# Interface mutations in a minibinder against an RNase H type-1 domain-containing protein

A helical isoleucine, contacted by both the first and second helices of a 63-residue minibinder, lay at the centre of the modelled site. It belonged to the target, an RNase H type-1 domain-containing protein from the Bacillus cereus group.

Target sequence: MFRYSIREIMIRKIKNMYICHCDASYNESEKTGSMGLVVFDRDNQVCLKQSKKLGQNIVTSLHAELLALNESLLVLKSMNMKDVLVNIDQRGIVNKINESKYLKSKHKEVYKPIMDEITYNLQSLEAELAWVHRNKNKIADKLSR

Starting binder sequence: VSDERIAELLLELYRRYPFFARRVVEHIESGREINEDDFDFPGPEDQPARRIVRRIAREVRAQ

Predicted complex (target, then binder):
């Protein structure tokens, strides 16, 4: 049996993973938010679209973004989805999660338990988290409104 | 060495530009030549993708 090269392994990964985009909207005056989620299959066809309210007492836009990301991961878990790339347009969240660090903020006690849950859910899904430019995240943004 | 370099470039492209990465993979698997000028890079936010695709094309041609 022939061994696959590292290039062939990467090609298979790129072909077979689901691509998930998620985003949040935040209403500062009402302290509410919503999430948008879109998933593309291996043929780049949309296989899931979802809009969902995030609830009340949301204190910052960053708080809404963390809730939206975690809620998106919970949706993916409920569907037993594996091998997924999750893209968001907030680089600070991506960098801190991938470096096993926390956001520095006066709101860190609000953020930390959500970030811990995100880390746990990414590991459970064997998902990858990466940043995309907001112009590449427009479908999820629209769904979040 | 060449395979390792192509894999690294594909991963870099995939994380930020997964749809461009899938198009590049289609070209590699079909044996079709990769030419970055045949891809649509409409905005300044896409120019890093253009550079990565060009580097992949060079590495594949060098094989």
């Amino acid at each position: 049996m022939f061994r696959y090269s590292i290039r062939e392994i990467m090609i298979r990964k790129i072909k077979n993973m689901y691509i998930c985009h998620c985003d949040a909207s935040y209403n500062e005056s009402e302290k509410t938010g919503s999430m948008g989620l879109v998933v593309f299959d291996r043929d780049n066809q949309v296989c899931l679209k979802q809009s969902k309210k995030l609830g009340q007492n949301i204190v910052t836009s960053l708080h809404a973004e963390l809730l939206a990301l975690n809620e998106s991961l919970l949706v993916l878990k409920s569907m037993n989805m594996k091998d997924v790339l999750v893209n968001i347009d907030q680089r600070g969240i991506v960098n801190k999660i991938n470096e096993s660090k926390y956001l520095k903020s006066k709101h860190k006690e609000v953020y930390k338990p959500i970030m811990d849950e995100i880390t746990y859910n990414l590991q459970s899904l064997e998902a990858e988290l990466a940043w995309v430019h907001r112009n590449k995240n427009k479908i999820a943004d629209k769904l979040s409104r | 060495v060449s395979d390792e370099r192509i894999a690294e470039l594909l991963l870099e492209l995939y994380r930020r530009y997964p749809f461009f990465a899938r198009r590049v993979v289609e070209h590699i698997e079909s044996g079709r030549e990769i030419n970055e000028d045949d891809f649509d890079f409409p905005g300044p936010e896409d120019q890093p993708a253009r550079r990565i695709v060009r580097r992949i094309a060079r590495e594949v041609r060098a094989q």

All structures were predicted, and all binding outcomes were computed from them rather than measured. Each mutant was made from and compared with the reference, meaning the best design up to that point. Residues belong to the binder unless assigned to the target.

## Helix 2 and the preceding loop

V25A with E29A was predicted to be unfavorable for binding. In helix 2, A25 still lay against target I11 and I14 but no longer reached K15, while A29 gave up the salt bridge to that lysine and most of its packing. Contacts also shifted elsewhere, and the cost could not be divided between the mutations.

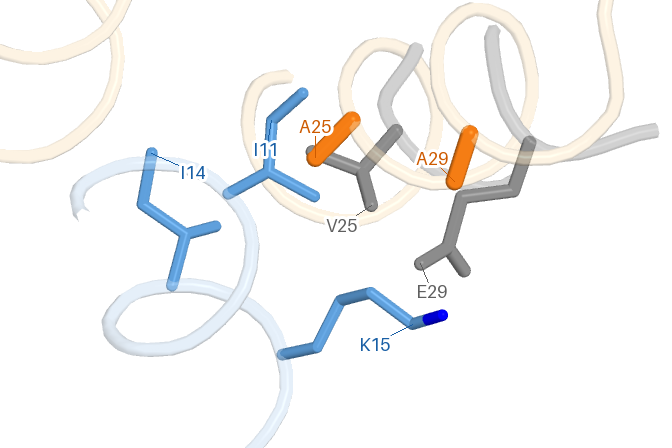
V25A and E29A beside target I11, I14 and K15, with old side chains in gray, new ones in orange and target residues in blue. The close-ups each come from a single predicted structure, whose polar contacts are dashed; the description keeps to bonds found in a majority of the models.

F19Y was modelled as a probable impairment. Early in helix 2, F19 had rested against target I19, F40 and N44. Tyrosine gained a hydrogen bond to target H21 but lost F40, suggesting that the polar contact did not repay the aromatic packing.

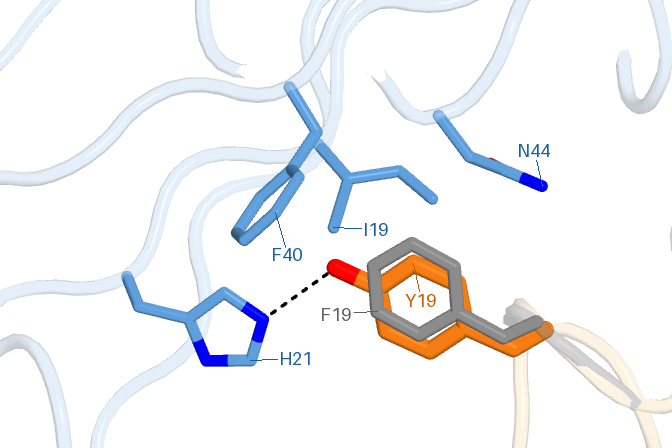
F19Y with target I19, H21, F40 and N44.

The predicted binding outcome for A21F, compared with the reference, was a large loss. The alanine methyl on helix 2 had sat against target I14, and the mutant could not be placed reliably. There was probably too little room for a ring.

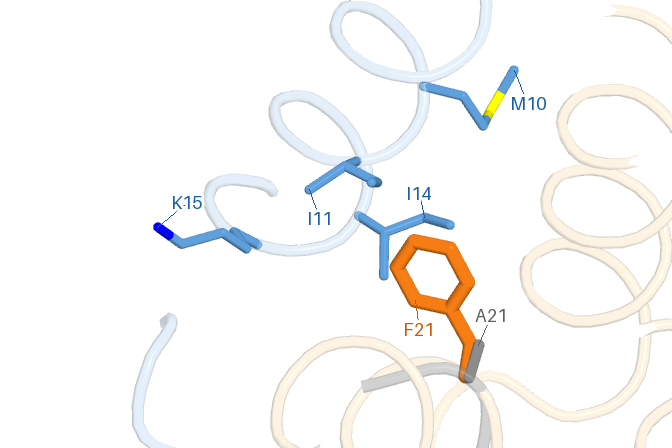
A21F superimposed on the reference pose, near target M10, I11, I14 and K15.

R16G was computed to be favorable. This loop arginine had touched target W131 but also lay near the positively charged target R91. Glycine only grazed target W131 and V132, and a backbone hydrogen bond between R15 and target N87 disappeared. Relief of repulsion, or a more relaxed loop, may have outweighed these losses. R16G was carried forward in the new reference.

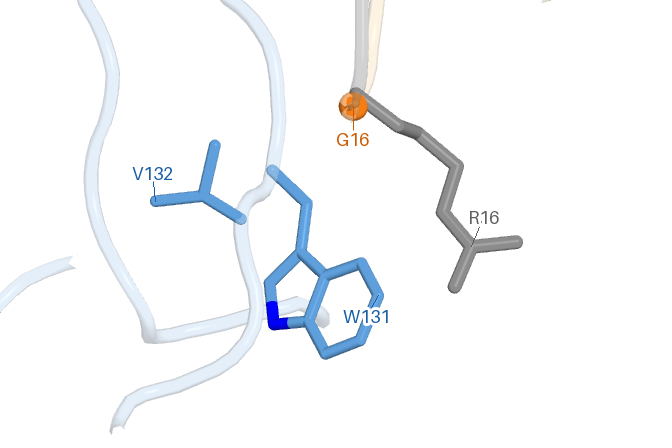
R16G beside target W131 and V132.

G16V with V25Q was a probable impairment in the prediction, and a large one. No dependable binding mode emerged. Valine may have strained the loop, or glutamine may have suited target I11 and I14 less well than the nonpolar V25 had; neither mutation was tested alone.

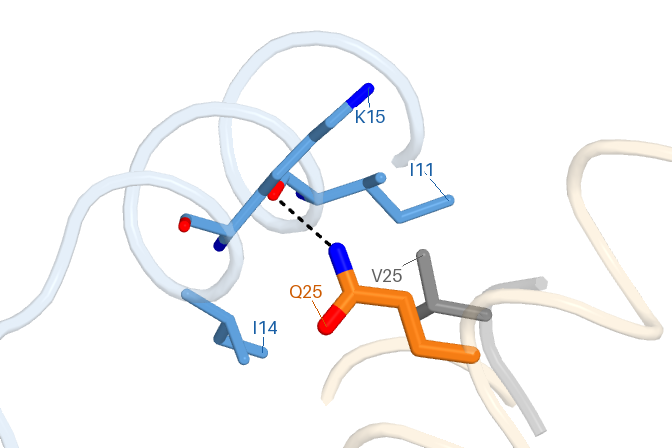
V25Q with target I11, I14 and K15.

Relative to the reference, the computed outcome for R22H was a large loss. From helix 2, R22 had hydrogen-bonded to target N44 and to the backbone of target I14, M17 and D41. The mutant's placement was uncertain, plausibly because histidine lacks the reach and the multiple donors of arginine.

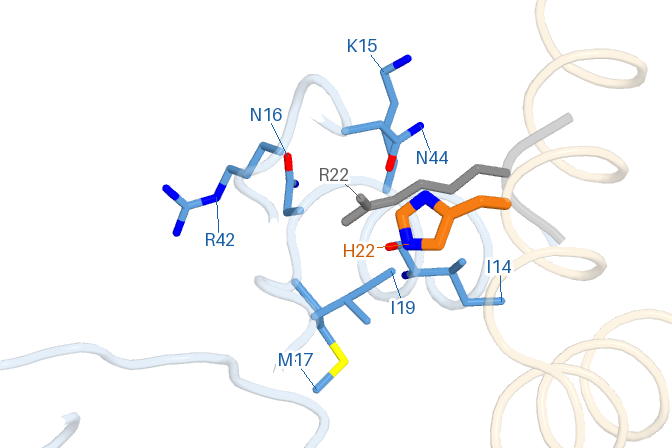
R22H amid target residues including I14, M17, I19, R42 and N44.

## Helices 1 and 2 across the hydrophobic face

D3E with F19S was predicted to be strongly unfavorable. In helix 1, E3 lay against target R7 as D3 had, whereas S19 kept none of the phenylalanine's stable contacts. Lost packing on target I19 and F40 was the likelier cause, although the mutations were not separated.

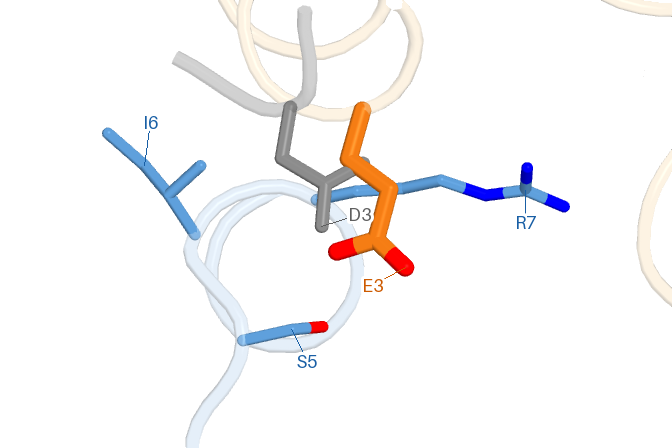
D3E beside target S5, I6 and R7.

Modelling marked E29F as a probable impairment. E29 had lain along target I11 and K15, pairing its charge with the lysine, which phenylalanine merely brushed. A new contact between I28 and target I11 apparently did not compensate.

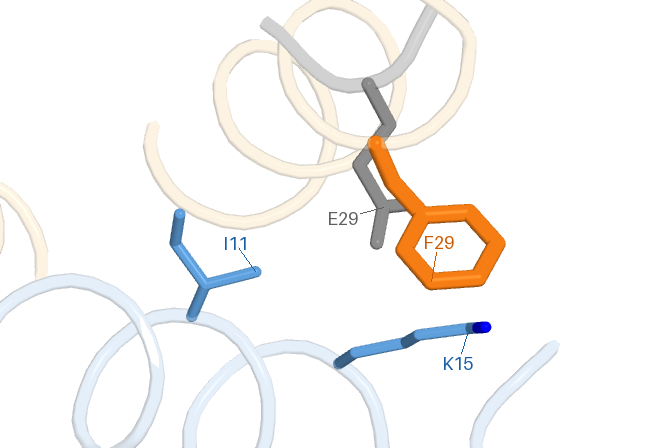
E29F with target I11 and K15.

The expected binding outcome for G16W, set against the reference, was a large loss. Tryptophan restored the loop's packing against target W131, but neighbouring R15 lost its contact with target A130. Because tryptophan is uncharged, the result suggested that glycine's small size or backbone freedom mattered, beyond the removal of a charge.

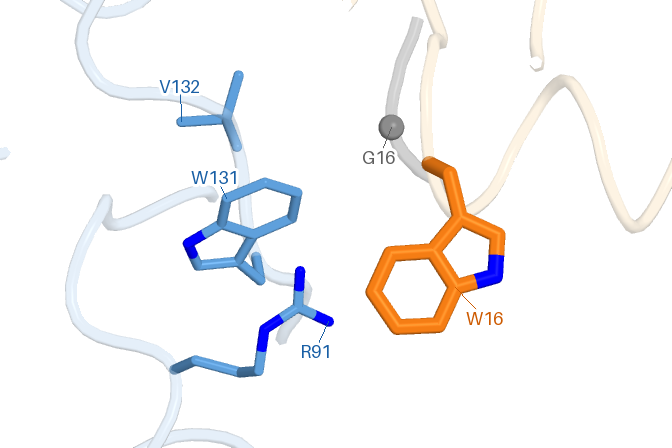
G16W near target R91, W131 and V132.

L10I with R22Y was computed to be highly unfavorable, and the complex could not be modelled with confidence. L10 had joined helix 1 to target M10 and I14, a fit that isoleucine's branching could have altered. Given the R22H result, however, removing the arginine's hydrogen bonds may have been enough.

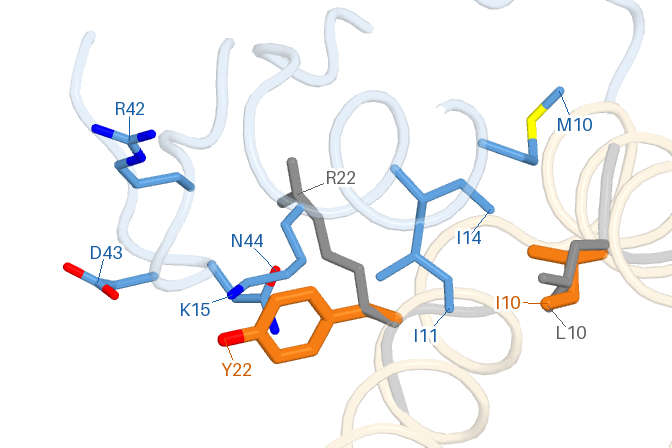
R22Y and L10I overlaid on the reference pose, with target residues including M10, I14, R42 and N44.

Y14V with E26D was predicted to be a probable improvement. At the end of helix 1, valine kept the tyrosine's contacts with target I14 and M17 but not L85, and V25 lost touch with target K15. Position 26, in helix 2, made no lasting target contact before or after. The contacts did not explain the gain, and neither mutation could be credited alone. Both joined R16G in the new reference.

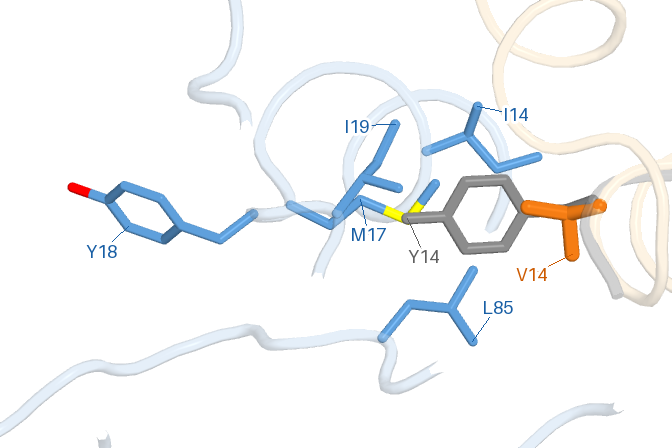
Y14V with target I14, M17, Y18, I19 and L85.

## Helix 3 and the interface rim

With this reference as the point of comparison, the predicted outcome for E45D was a large loss. In helix 3, aspartate retained the contact with target H133 and the hydrogen bond to target N135, but no longer packed against the latter. Since the charge was unchanged, reach may have mattered, although the contact change was small for so large an effect.

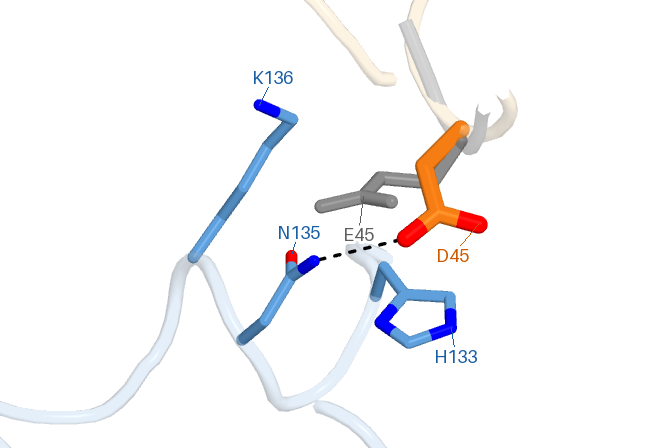
E45D beside target H133, N135 and K136.

Y17H had essentially no effect on computed binding and was not retained. Neither ring at this loop position engaged the target consistently. Elsewhere, R22 and I28 gained packing against target M17 and I11, respectively, while E45 lost its hydrogen bond to target N135.

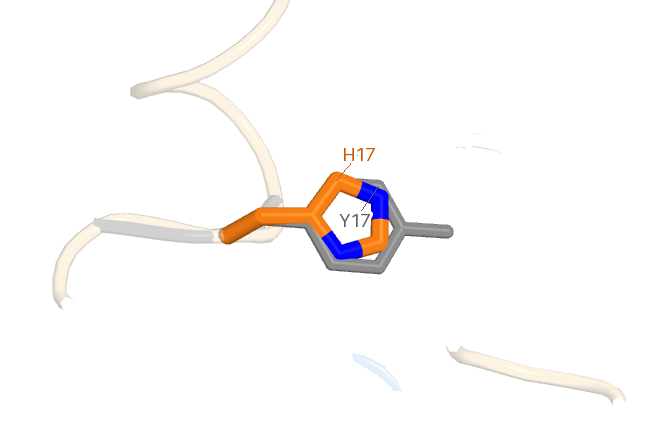
Y17H, with no target residue near enough to be drawn.

L11R was modelled as probably neutral, and the reference kept leucine. Both side chains reached from helix 1 to target M10, so the aliphatic stem of arginine may have stood in for leucine.

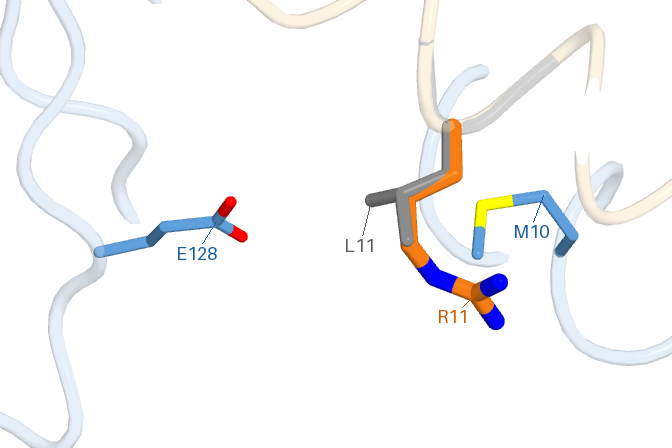
L11R with target M10 and E128.

The predicted binding outcome for E29A alone was a large loss against the reference. Alanine gave up both the salt bridge to target K15 and the packing on target I11. Although V25 and I28 picked up contacts with those residues, nonpolar packing seemed a poor substitute for the charge pair.

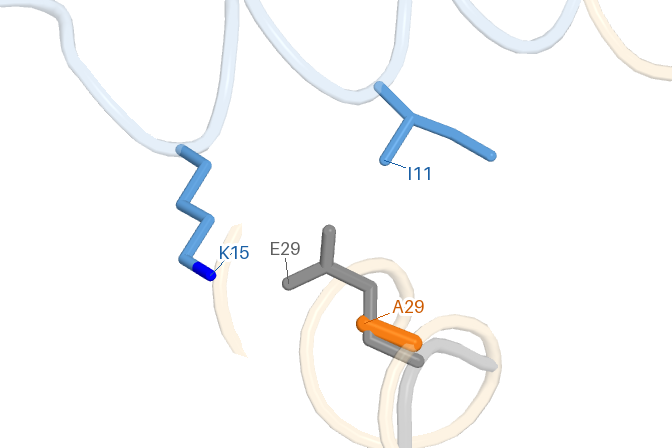
E29A beside target I11 and K15.

E29K was computed to be strongly unfavorable. No reliable arrangement of the complex was obtained. The mutation reversed the charge facing target K15, presumably turning attraction into repulsion, and agreed with the losses seen for the other replacements of E29.

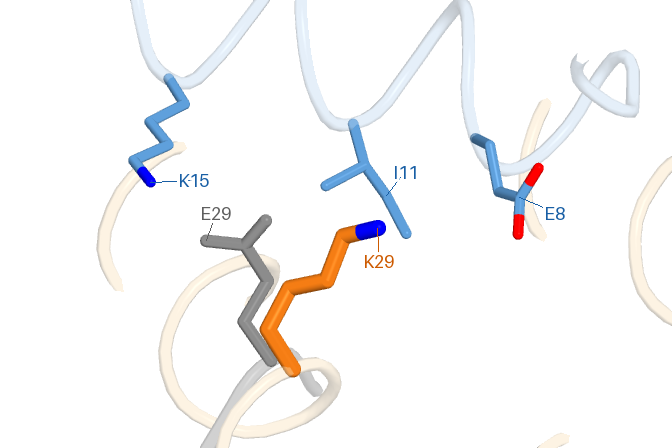
E29K placed on the reference pose, near target E8, I11 and K15.

H27K probably made no difference to predicted binding and was not kept. Neither histidine nor lysine at this helix 2 position held a persistent target contact, which likely explained the tolerance.

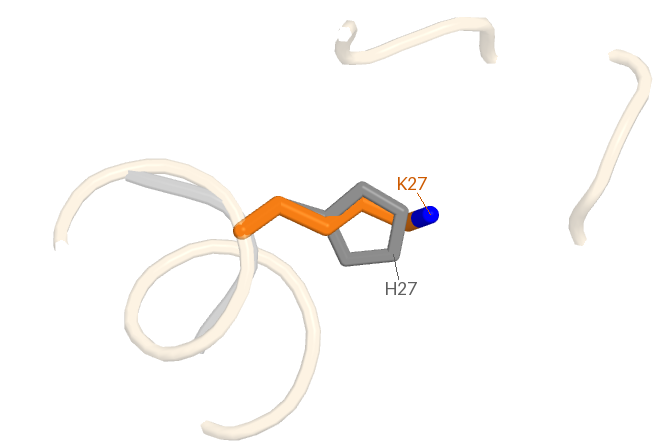
H27K, with no target residue within drawing distance.

## The interface as a whole

The best design carried Y14V, R16G and E26D. Its interface was modelled with confidence, and its predicted binding was far better than that of the starting design.

Final binder sequence: VSDERIAELLLELVRGYPFFARRVVDHIESGREINEDDFDFPGPEDQPARRIVRRIAREVRAQ

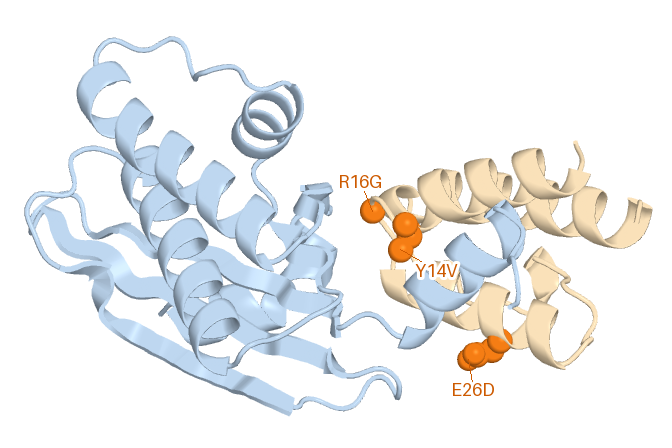
The final complex, with the target in pale blue, the binder in pale orange and side chains that differ from the start as orange spheres.

The predictions favored a binder that covered target M10, I11, I14 and M17 with aliphatic side chains, here L10, V14, V25 and a small A21, and that set phenylalanine at position 19 against target I19 and F40. Around this core, they favored long polar side chains: arginine at 22 to hydrogen-bond to the target backbone, glutamate at 29 to pair with target K15, and glutamate at 45 to reach target H133 and N135. Glycine was preferred at 16, while positions 11, 17 and 27 tolerated the replacements tried. The predictions argued against bulk at 16 or 21, positive charge near target R91 or K15, a polar group at 19, a shorter acid at 45, and removal of R22 or E29.